The target is a PAS domain S-box protein from a Gammaproteobacteria bacterium: MNYSQEFENISDLIHNASVGIHFVNSDGIIIYANSTELEMLGYTEGEYIGHHTSEFQLEDHILCDMMTRLGQQETLKNYPAKVKAKQGVKYVLFNSTAYFKDEKFVHTRCFAADIYKPVYDAFVSHSEYFK

The starting binder is a nanobody, numbered sequentially along its chain: QVQLVESGGGLVQAGGSLRLSCAASGFTSSTGSMHWYRQAPGKEREWVAAISISDGSTHYADSVKGRFTISRDNAKNTVYLQMNSLKPEDTAVYYCNVFLLIDGYDYDDYWGQGTQVTVSS

All structures and outcomes here are computed predictions, and none has been confirmed by experiment.

How would predicted binding shift with T to S at binder position 31, G to R at 32 and Y to F at 105? T31 grazes the target's G46, and G32 has no steady contact. Y105 lies against the target's S11 and Y32, hydrogen-bonding to the S11 backbone. Predicted binding weakens sharply. The variant has no reliable placement, leaving the cause unclear.

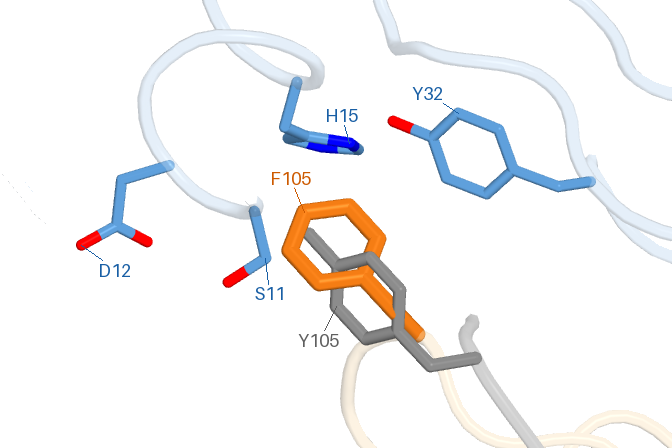
Y to F at position 105 is shown near target S11 and Y32, with the old side chain gray, the new one orange and target residues blue. Only one of the repeated predictions is pictured each time, with dashes for its possible hydrogen bonds; the text counts only contacts that most of the models share.

Suppose T to S at 31 and G to R at 32 come instead with L to Y at 101, where leucine rests against the target's E45 and I49. Would that be an upgrade? No, a large predicted downgrade, again without a trustworthy pose. Both trials share two substitutions, but neither tests one alone.

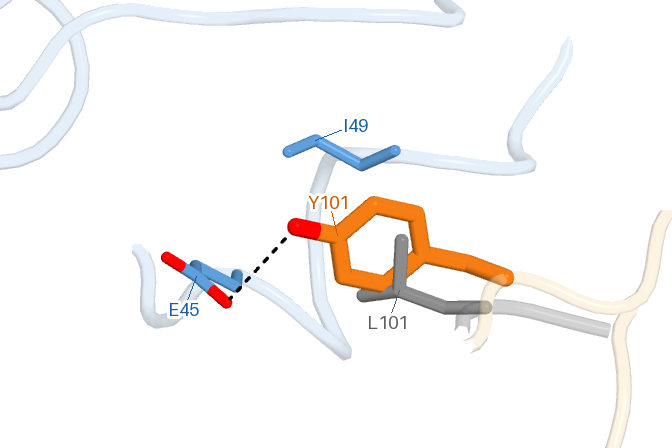
L to Y at position 101 is shown beside target E45 and I49.

Would S to G at 33, S to Q at 54 and Y to K at 107 raise or lower predicted binding? On the binder, S33 hydrogen-bonds to the target's G50 backbone, S54 brushes its G46, and Y107 covers its I31. They are expected to lower it by a lot. No clear pose emerges, though lysine may be a poor partner for the nonpolar I31.

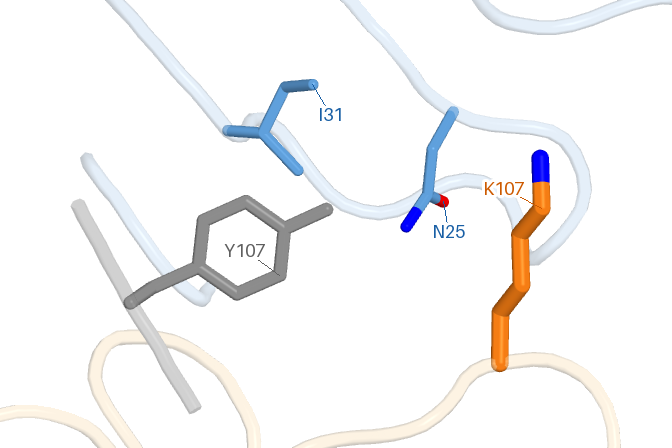
Y to K at position 107 is overlaid on the earlier pose, near target N25 and I31.

Is S to T at 33, with H to Y at 35 and Y to L at 107, an upgrade? S33 and H35 both hydrogen-bond to the target's G50 backbone, while Y107 meets its I31. No, a steep computed downgrade. The placement is uncertain, but bulkier side chains could disrupt those closely spaced bonds.

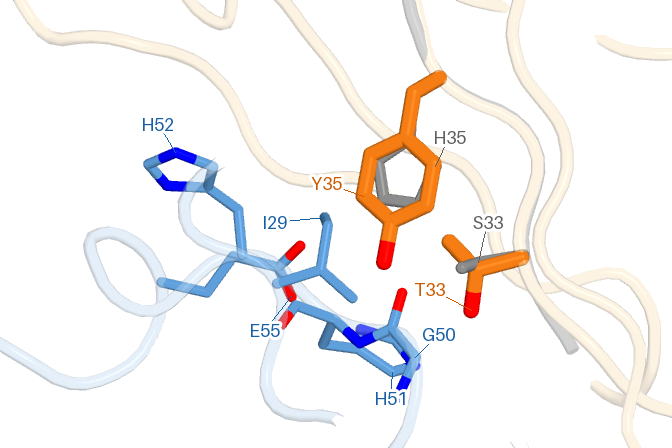
H to Y at 35 and S to T at 33 are overlaid on the earlier pose, near target G50 and H51.

Would F to L at 99, G to W at 104 and Y to M at 105 be a step backward? F99 nestles among the target's I29, I31, I49 and G50, G104 skims its Y32 and E45, and Y105 meets its S11 and Y32. Yes, predicted binding worsens greatly. Losing two aromatic rings may cost packing, though there is no dependable pose to check.

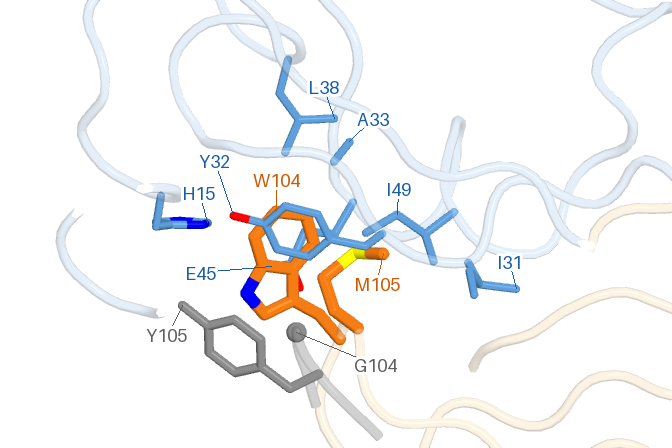
G to W at 104 and Y to M at 105 are overlaid on the earlier pose, near target Y32 and E45.

How would modelled binding shift with S to Y at 52, L to T at 101 and Y to F at 105? S52 grazes the target's G46 and H51, L101 meets its E45 and I49, and Y105 its S11 and Y32. It is predicted to stay about the same, so the starting design remains the current lead. Y52 hydrogen-bonds to the target's H51 and E55, and F105 gives up a hydrogen bond but reaches its F23. T101 only brushes the target's I49, which binder F99 no longer packs against, so gains and losses may cancel.

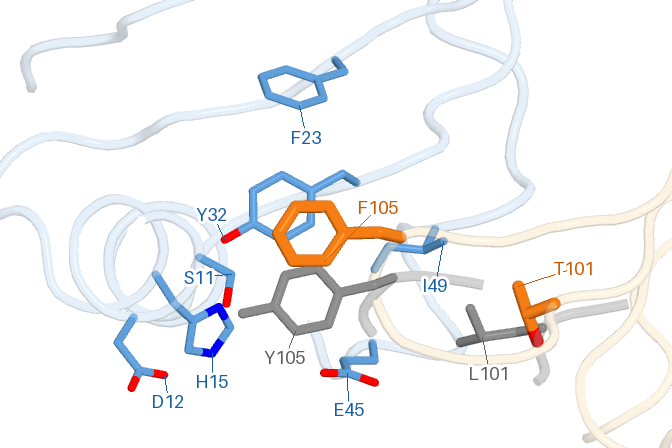
Y to F at 105 and L to T at 101 are shown with target F23, Y32 and I49.

Suppose the binder takes S to D at 54, L to I at 101 and G to Q at 104. Would that be an upgrade? Its S54 skims the target's G46, G104 skims the target's Y32 and E45, and L101 leans on E45 and I49. No, a severe predicted downgrade. No pose is convincing, though added negative charge may sit badly near the target's acidic E45 and E47.

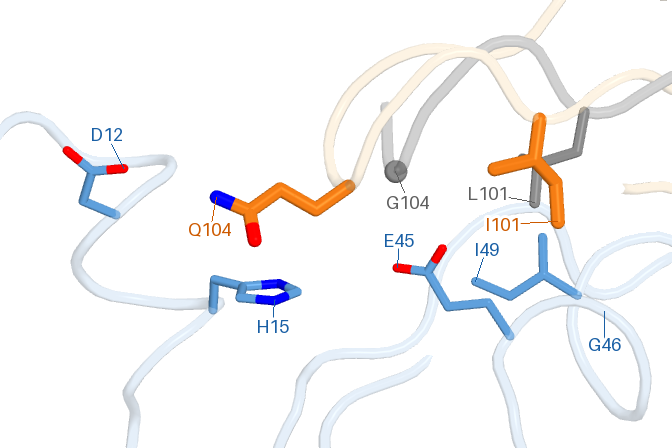
L to I at 101 and G to Q at 104 are shown near target E45, G46 and I49.

Would S to N at 33, Y to S at 105 and Y to F at 107 raise or lower computed binding? S33 bonds to the target's G50 backbone, Y105 contacts its S11 and Y32, and Y107 its I31. A large drop is expected. The binder cannot be placed reliably, but serine is plausibly too small to replace the ring at 105.

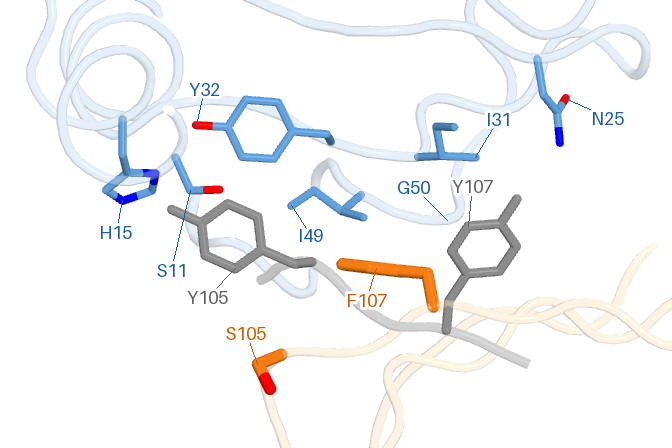
Y to F at 107 and Y to S at 105 are overlaid on the earlier pose, near target S11, I31 and Y32.

Is T to S at 31, with L to Y at 101 and Y to F at 105, an upgrade? T31 brushes the target's G46, L101 rests on its E45 and I49, and Y105 on its S11 and Y32. Yes, a predicted upgrade, and all three substitutions enter the current lead. S31 still only grazes G46. Y101 keeps both packing partners and hydrogen-bonds to E45, while F105 loses its hydrogen bond but adds the target's F23. Binder F99 slips off I49. Tyrosine may suit 101 by offering a ring to isoleucine and a hydroxyl to glutamate, though no substitution earns the credit alone.

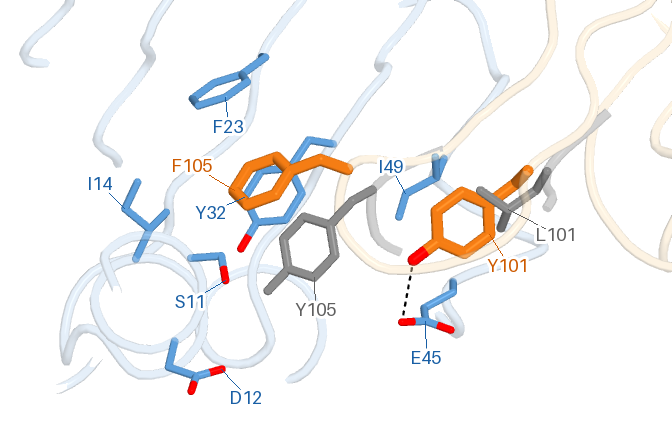
Y to F at 105 and L to Y at 101 are shown with target F23, Y32, E45 and I49.

Would S to A at 33, Y to I at 107 and D to L at 109 be a step backward? S33 now hydrogen-bonds to the target's H51, Y107 covers its I31, and D109 sits near its similarly charged D27. Yes, computed binding falls steeply, with no credible pose. Any relief from charge repulsion seems outweighed, perhaps by losing the hydroxyl and the ring.

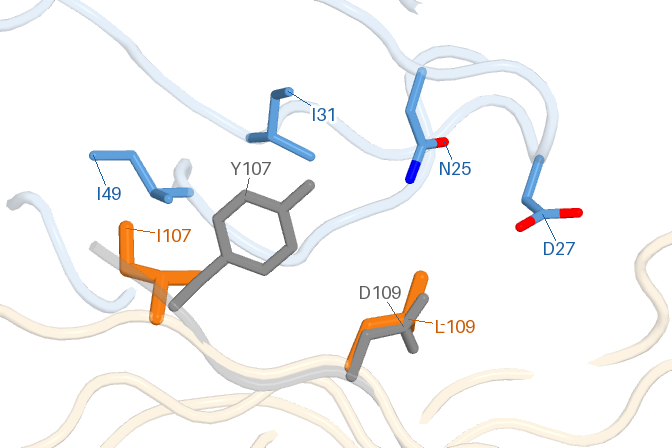
Y to I at 107 and D to L at 109 are overlaid on the earlier pose, near target D27 and I31.

How would predicted binding shift with I to L at 53, Y to L at 101 and F to R at 105? I53 has no steady contact, Y101 engages the target's E45 and I49, and binder F105 meets its S11, F23 and Y32. It is expected to weaken greatly. The binder docks differently: L53 grazes the target's D27, L101 meets the target's own F105, and R105 bonds backbone to backbone with its Q72. Charged arginine may be ill suited to the former aromatic patch.

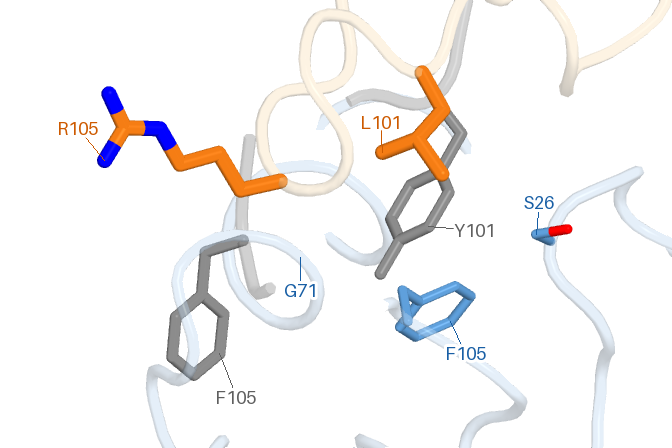
F to R at 105 and Y to L at 101 appear near target S26, G71 and F105, with the old binder laid onto the new pose.

Suppose the substitutions are G to R at 32, I to F at 53 and L to Y at 100. Would that be an upgrade? G32 just brushes the target's H51, and the other two lack steady contacts. Yes, a predicted upgrade, and all three join the current lead. R32 only grazes the target's G46 and H51, while F53 and Y100 find no steady partner. The pose shifts, however: binder S31 meets the target's E47 and bonds through its own backbone to H51, which binder S33 now rests against. Binder H35 leaves target I29, and binder Y37 and H59 lose hydrogen bonds to target D27 and E55. The benefit may come indirectly, through loop shape.

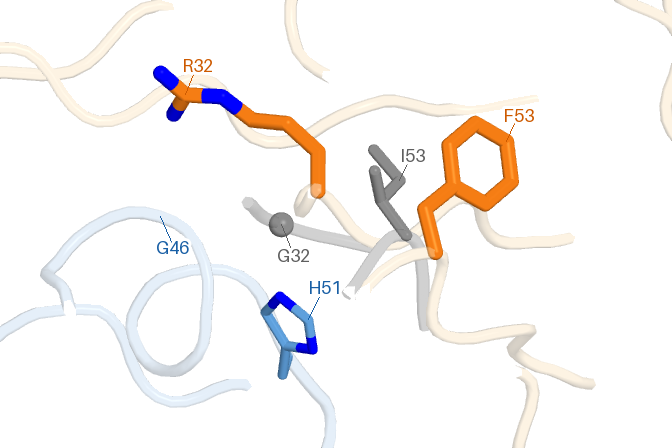
G to R at 32 and I to F at 53 appear with target G46 and H51, with the old binder laid onto the new pose.

Would R to G at 32, S to T at 57 and F to Y at 105 raise or lower modelled binding? R32 skims the target's G46 and H51, S57 skims its E55, and F105 lies against its S11, F23 and Y32. Predicted binding drops heavily, and the pose becomes uncertain. Two of these substitutions restore starting residues, suggesting that their effects depend on the surrounding sequence.

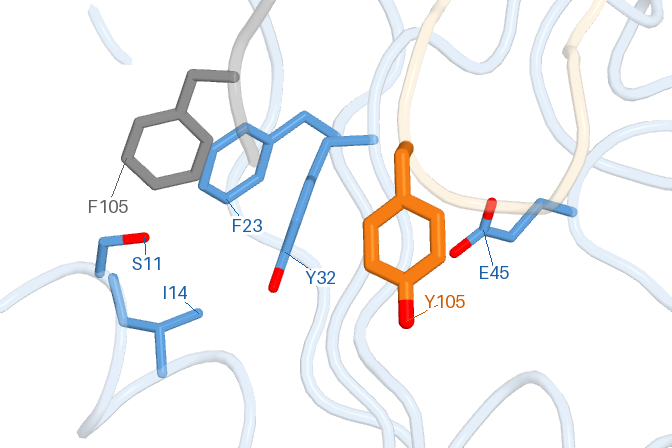
F to Y at position 105 is overlaid on the earlier pose, near target S11, F23 and Y32.

Is A to L at 50, with S to L at 52 and Y to V at 101, an upgrade? A50 grazes the target's H52, S52 hydrogen-bonds to its E55, and Y101 covers its E45 and I49. No, a major predicted downgrade, without a reliable pose. Leucine cannot supply serine's hydrogen bond and valine has less reach than tyrosine, either of which could matter.

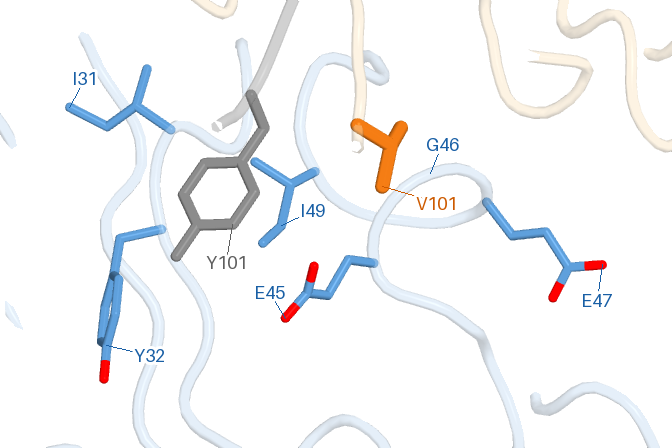
Y to V at position 101 is overlaid on the earlier pose, near target E45 and I49.

Would R to G at 32, S to N at 33 and Y to L at 101 be a step backward? R32 brushes the target's G46 and H51, S33 rests on its H51, and Y101 on its E45 and I49. Yes, modelled binding worsens. N33 bonds to the target's G50 backbone, and L101 keeps only I49. The pose shifts, restoring earlier contacts of binder H35, Y37 and H59, but binder S31 loses target E47 and H51, and binder W47 loses target D27. The lost contacts may be worth more than those regained.

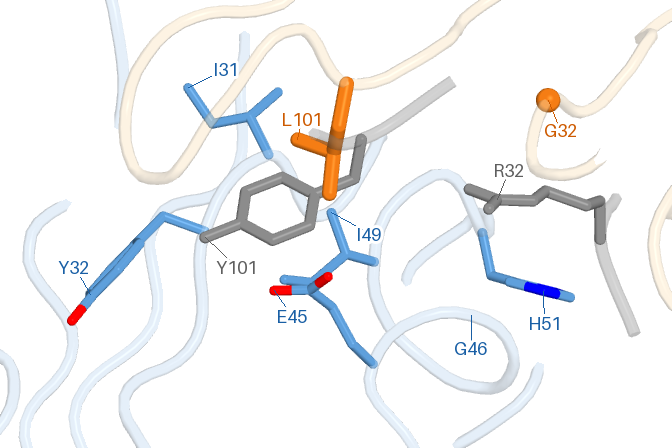
Y to L at 101 and R to G at 32 are shown with target E45, I49 and H51.

The best design carries S31, R32, F53, Y100, Y101 and F105, and is predicted to bind far better than the start, with a confidently modelled interface: QVQLVESGGGLVQAGGSLRLSCAASGFTSSSRSMHWYRQAPGKEREWVAAISFSDGSTHYADSVKGRFTISRDNAKNTVYLQMNSLKPEDTAVYYCNVFYYIDGFDYDDYWGQGTQVTVSS

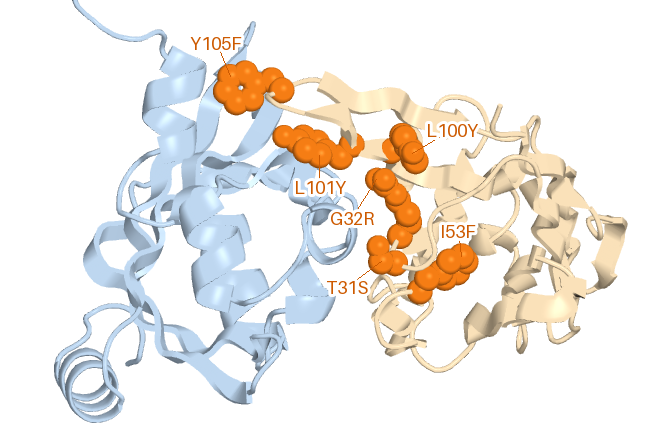
The final complex shows the target in pale blue and the binder in pale orange, with substituted side chains as orange spheres.

Against this target, the predictions favor aromatic side chains in the binder's CDR3 loop: F99 on target I31, I49 and G50, Y101 on target E45 and I49, and F105 on target S11, F23 and Y32. Across the target's stretch from E47 to E55, they favor polar partners, namely small serines at binder positions 31, 33 and 52 and histidines at 35 and 59. The binder's framework contributes too, with Y37 and W47 against target D27, and E44 forming a salt bridge to target K104. Binder R32, F53 and Y100 are favored as a group despite little direct contact.

The predictions discourage giving up the ring at binder position 105, or trading Y101 for a smaller nonpolar residue. Every variant that alters binder S33, G104 or Y107 also fares worse, although each carries other substitutions that may share the blame.